# Nanobody design against phosphoribosyl-ATP pyrophosphatase

Target, phosphoribosyl-ATP pyrophosphatase from Rhodobacterales: MKIDDLFQVVEDRAKSDPELSWTAQLLSQGSDKCAEKFGEEAIEIIIEAAKKNKAGLIREAADLLYHFVVMLHSNGVKLSDITDELESRKSKSGIEEKKSRIAQ

Starting nanobody, numbered sequentially along the chain: QVQLAESGGGLVQPGGSLRLSCSASGGFPRDHFVGWYRQAPGKQRELVASIVGLNYVKTNYADSVKGRFTISRDNVEKRVYLEMNNLKPEDTAVYYCNAQRPLDEYWGQGTQVTVSS

All structures and binding outcomes here are computed predictions, and none has been checked by experiment.

1. The first mutant makes two CDR3 changes, P102A and L103I, in a starting design that cannot be placed reliably on the target. Predicted binding rises, and this becomes the running best. Ala102 rests against the target's Tyr66, Ile103 meets its Met1 and Val9, and both form backbone hydrogen bonds to its Arg13. Removing proline may free the loop to fit, though neither change is tested alone.

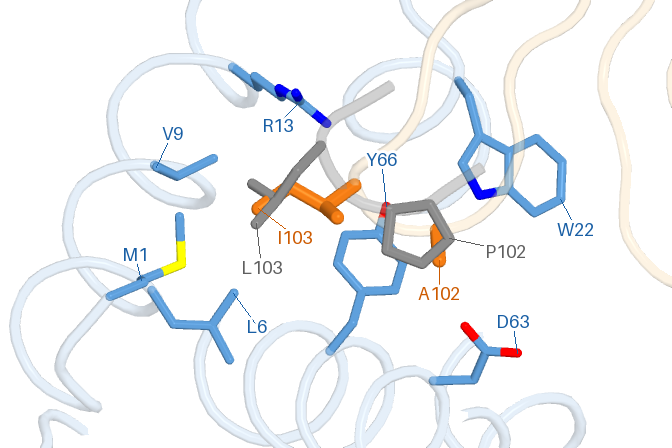
P102A and L103I near target Met1, Val9, Arg13 and Tyr66, with old side chains gray, new ones orange and target residues blue. Only one of the repeated predictions is pictured each time, with dashes for its possible hydrogen bonds; only those that persist from model to model count as bonds in the text.

2. L54F enlarges a CDR2 leucine that only grazes the target's Lys37. The mutant should bind about as well as the running best, which stays. The ring finds no stable partner, and the binder's Gln100 loses contact with target Ser21.

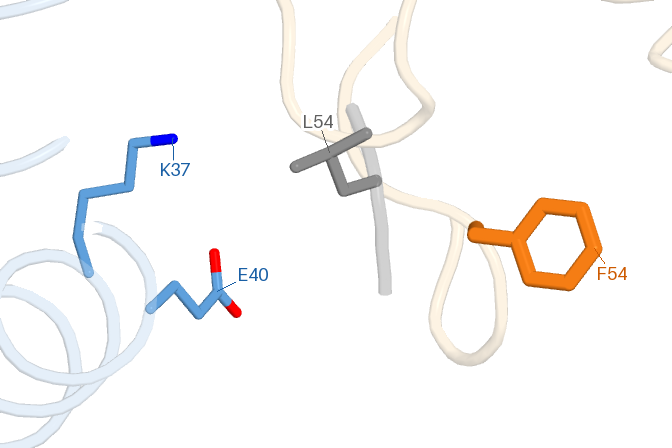
L54F near target Lys37 and Glu40.

3. I103Q puts an amide in place of the isoleucine touching target Met1, Val9 and Arg13. With it, the binder is predicted to bind far more loosely, and the change is dropped. No dependable pose remains, probably because polar glutamine suits the greasy Met1 and Val9 surface poorly.

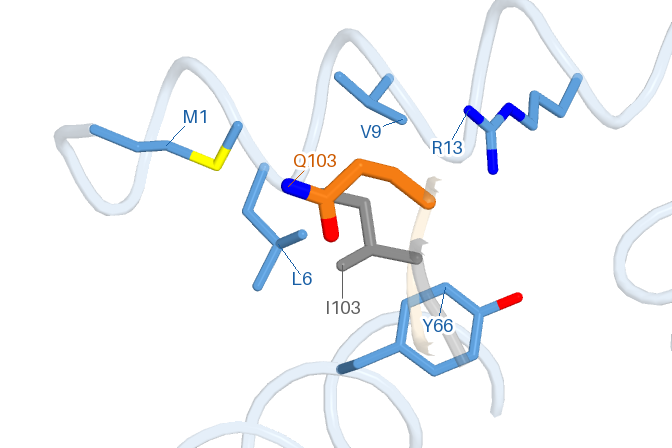
I103Q near target Met1, Val9 and Arg13.

4. V52R alters a CDR2 valine lying against target Trp22 and Gln25, while A102T alters the alanine at target Tyr66 and Arg13. Modelled binding drops, and neither is kept. The binder's placement becomes uncertain. Either the long, charged arginine or the branched, polar threonine could be responsible.

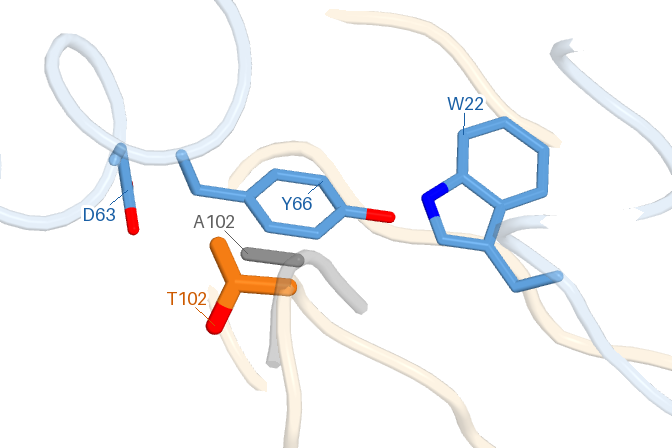
A102T near target Trp22, Asp63 and Tyr66.

5. F33M replaces a CDR1 phenylalanine whose only partner is target Trp22. This mutant should bind much more tightly, and it becomes the running best. Met33 reaches the target's Glu19, Ser21, Trp22 and Gln25, and the binder's Asp31 now meets Trp22 too. A flexible chain seems to follow this junction of loop and helix better than a rigid ring.

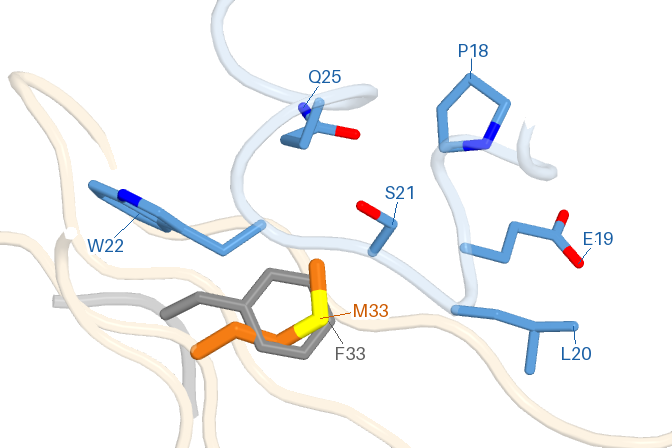
F33M near target Glu19, Ser21, Trp22 and Gln25.

6. L54Q and I103E replace a leucine now touching target Trp22 and the isoleucine at target Met1, Val9 and Arg13. With both in place, predicted binding is far weaker, and the pair is discarded. The model finds no reliable arrangement. Each change makes a hydrophobic contact polar, and the second echoes I103Q, but their shares cannot be separated.

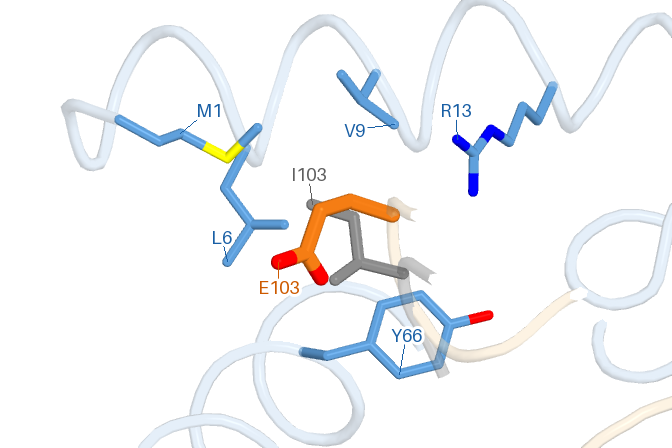
I103E near target Met1, Val9 and Arg13.

7. N55G removes a CDR2 side chain that brushes target Lys33, Glu36 and Lys37. Binding rises in the model, giving a new running best. Gly55 itself hardly reaches the target, but neighboring Leu54 gains contacts with target Leu26, Lys33 and Lys37, while Ala102 loses its hydrogen bond to target Arg13. Glycine's backbone freedom plausibly lets CDR2 settle closer.

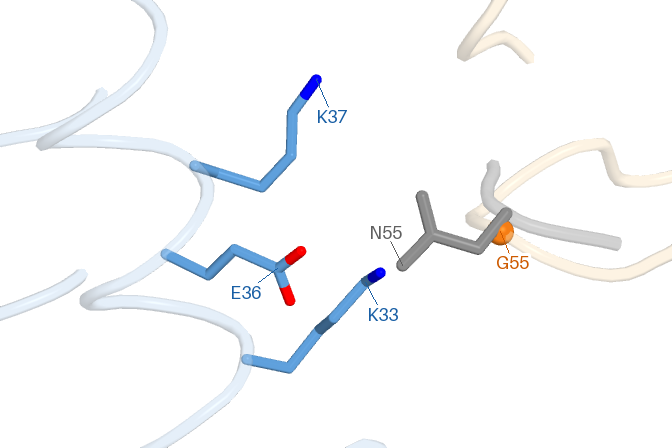
N55G near target Lys33, Glu36 and Lys37.

8. Q100M and R101N change two CDR3 residues. Gln100 hydrogen-bonds to the backbone of target Leu20 and Trp22, and Arg101 forms a salt bridge with target Asp63. The mutant should bind far less tightly than the running best and is set aside. It has no trustworthy pose. Methionine cannot replace the amide's hydrogen bonds and asparagine has no charge, so either loss, or both, may matter.

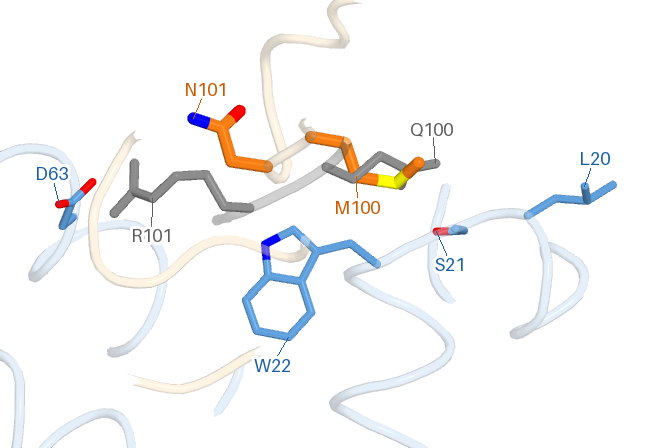
Q100M and R101N near target Leu20, Ser21, Trp22 and Asp63.

9. K58I changes a CDR2 lysine in marginal contact with target Gln25. With isoleucine there, the binder is expected to bind as before, so lysine stays. Ile58 only skims target Gln25 and Gln29, and small gains and losses elsewhere appear to cancel.

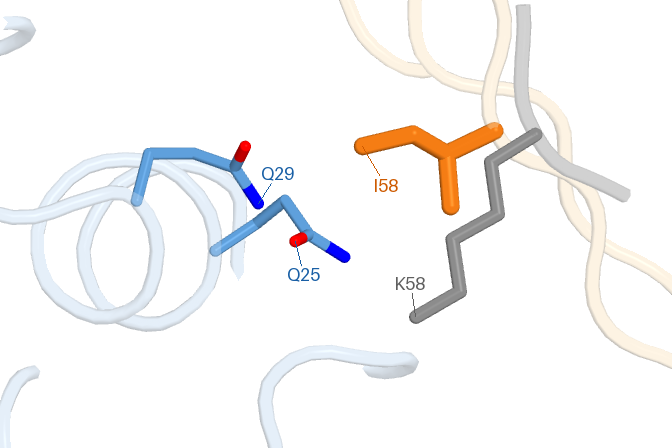
K58I near target Gln25 and Gln29.

10. L54V shortens the leucine that now spans target Trp22, Leu26, Lys33 and Lys37. Computed binding drops, and leucine is retained. Val54 touches Trp22, Gln29 and Lys33 but misses Leu26 and Lys37, and the binder's Tyr56 loses its hydrogen bond to target Gln29. Valine is probably too short to cover this surface.

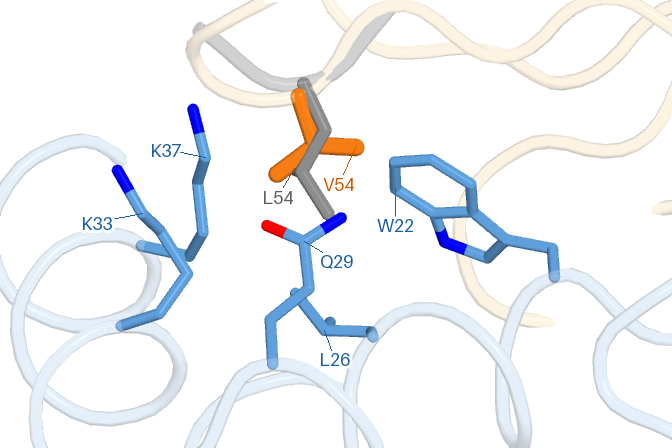
L54V near target Trp22, Leu26, Gln29, Lys33 and Lys37.

11. M33I puts a branched side chain in place of the methionine contacting target Glu19, Ser21, Trp22 and Gln25. The mutant should bind much less tightly, so methionine stays. Ile33 keeps only Trp22, and the binder's Leu54 lets go of target Lys33 and Lys37. A new salt bridge from Arg101 to target Glu41 does not compensate. As with phenylalanine, hydrophobicity without methionine's flexible reach seems insufficient.

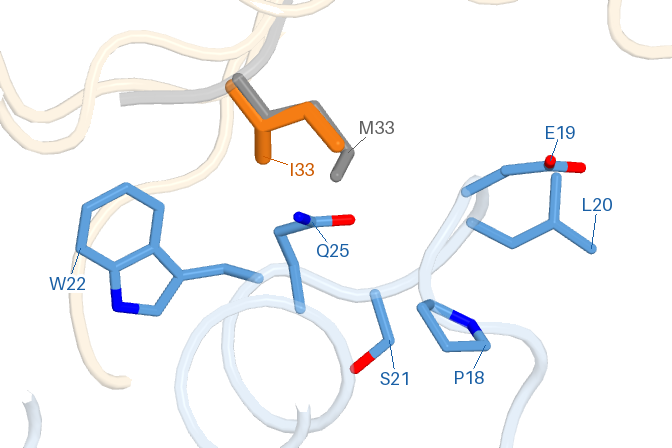
M33I near target Glu19, Ser21, Trp22 and Gln25.

12. K58R keeps the positive charge on the residue just reaching target Gln25. The binder is predicted to bind as before, and the running best stands. Arg58 makes only glancing contact with target Gln29, suggesting a position at the rim of the interface.

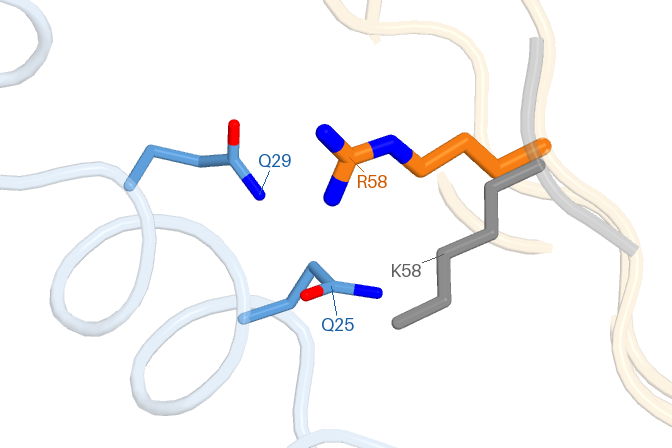
K58R near target Gln25 and Gln29.

13. H32A trims a CDR1 histidine that grazes target Trp22, and L54F enlarges the leucine on target Trp22, Leu26, Lys33 and Lys37. Predicted binding rises, and both are carried forward. Phe54 keeps those partners and adds Gln25, Gln29 and a backbone hydrogen bond to Lys33. Ala32 remains peripheral, while the binder's Asp31 gains a backbone hydrogen bond to Trp22. L54F alone was neutral in mutant 2, so the ring may need the intervening changes or H32A, or H32A may supply the gain itself.

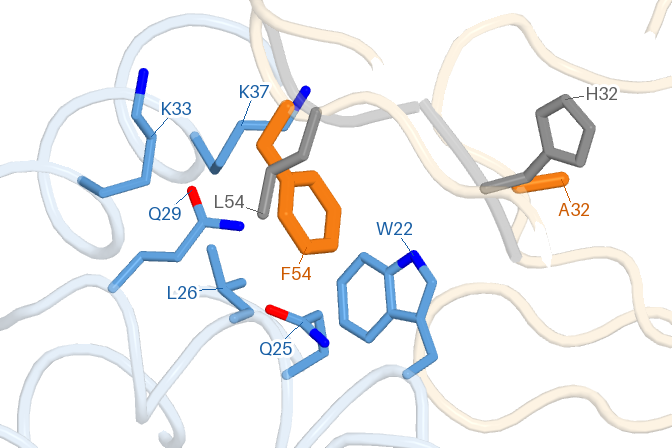
H32A and L54F near target Trp22, Gln25, Leu26, Gln29, Lys33 and Lys37.

14. K58N changes the lysine near target Gln25, and I103Y changes the isoleucine now contacting target Met1, Tyr66 and Arg13. The mutant should bind as well as the running best, and it is not adopted. Asn58 stays marginal. Tyr103 keeps the old contacts and adds target Leu6 and Val9, so the patch apparently accepts a ring without clearly rewarding it.

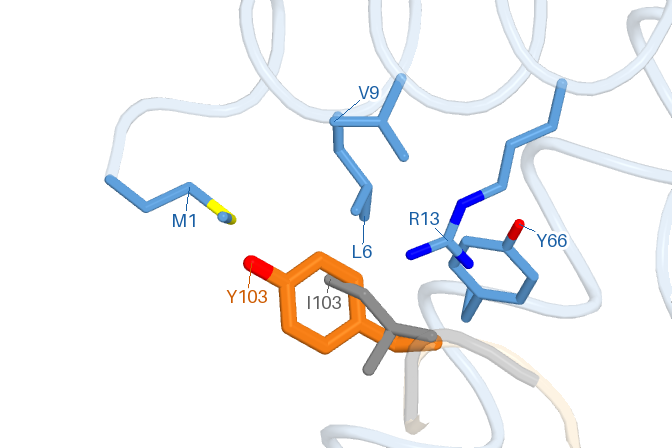
I103Y near target Met1, Leu6, Val9, Arg13 and Tyr66.

15. I103P replaces the same isoleucine, with its Met1 and Tyr66 contacts and backbone hydrogen bond to Arg13. With proline there, modelled binding is far looser, and isoleucine stays. The binder can no longer be placed with confidence. Proline likely distorts the backbone that meets Arg13 and covers less of the hydrophobic patch.

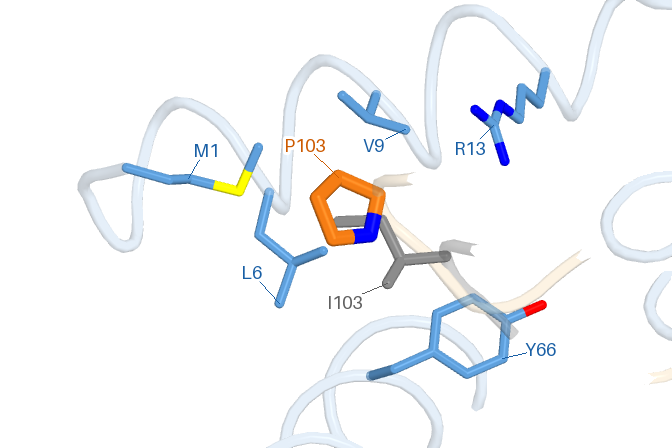
I103P near target Met1, Arg13 and Tyr66.

16. K58I returns in the newer background, where the lysine still only brushes target Gln25. Binding holds steady in the model, and lysine is kept. Ile58 now sits against target Gln25 and Gln29, but Phe54 loses side-chain contact with Gln29 and Lys33, which may offset the gain.

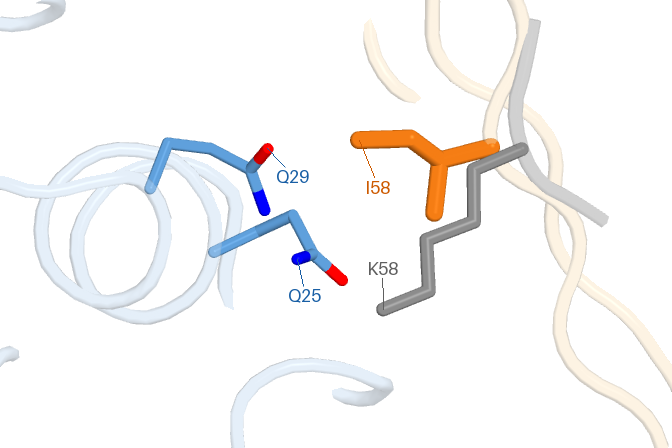
K58I beside target Gln25 and Gln29.

17. F54L removes the ring stretching from target Trp22 to Lys37, and A102I enlarges the alanine at target Arg13, Trp22 and Tyr66. The mutant should bind less tightly, and neither change is kept. Leu54 retains only Trp22, Gln25 and Leu26, and the binder's Asp31 loses its hydrogen bond to Trp22. Ile102 gains target Asp63 and His67 but leaves Trp22. Reduced coverage at 54 is a plausible cause, though bulk at 102 may contribute.

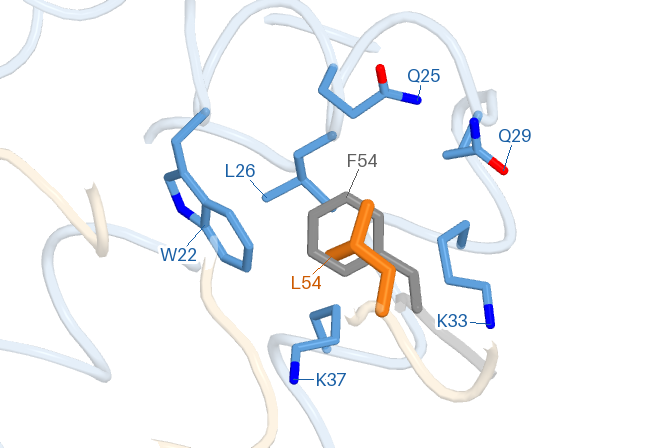
F54L near target Trp22, Gln25, Leu26, Gln29, Lys33 and Lys37.

The best design overall is mutant 13, carrying H32A, F33M, L54F, N55G, P102A and L103I. It has a confidently modelled interface and is predicted to bind far better than the start.

Final sequence: QVQLAESGGGLVQPGGSLRLSCSASGGFPRDAMVGWYRQAPGKQRELVASIVGFGYVKTNYADSVKGRFTISRDNVEKRVYLEMNNLKPEDTAVYYCNAQRAIDEYWGQGTQVTVSS

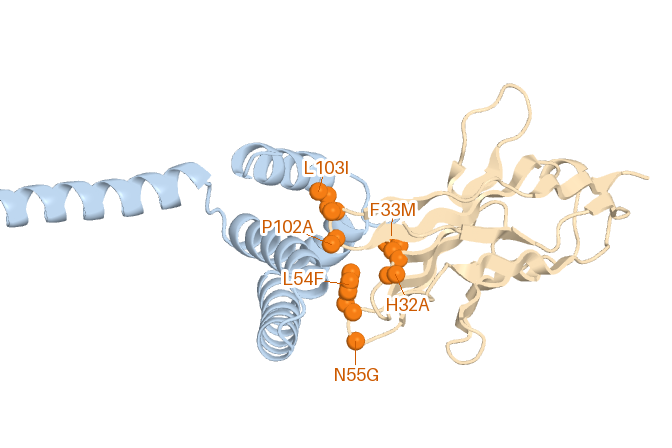
The final complex, with the target pale blue, the binder pale orange and side chains that differ from the start as orange spheres.

The predictions favor a binder that surrounds the target's Trp22 with all three CDRs. In CDR1, they favor flexible methionine at 33 over phenylalanine or isoleucine, with Asp31 forming a salt bridge to target Lys37. In CDR2, they favor glycine at 55 and a large hydrophobic residue at 54, lying across target Trp22, Leu26 and the lysines beyond. Framework residues Tyr37, Leu47 and Asn60 cover the target loop at Glu19 and Leu20.

In CDR3, the favored design keeps Gln100 for hydrogen bonds to the target backbone and Arg101 for salt bridges to target Glu41 and Asp63, although these two were only changed together. Small Ala102 and a sizeable hydrophobic residue at 103, isoleucine or perhaps tyrosine, cover target Tyr66 and Met1 while their backbones engage target Arg13.

The predictions argue against glutamine or proline at 103 and valine at 54. Glutamate at 103, glutamine at 54, arginine at 52 and larger residues at 102 are also suspect, but appeared only in pairs. Position 58 tolerates varied chemistry and shows no predicted gain.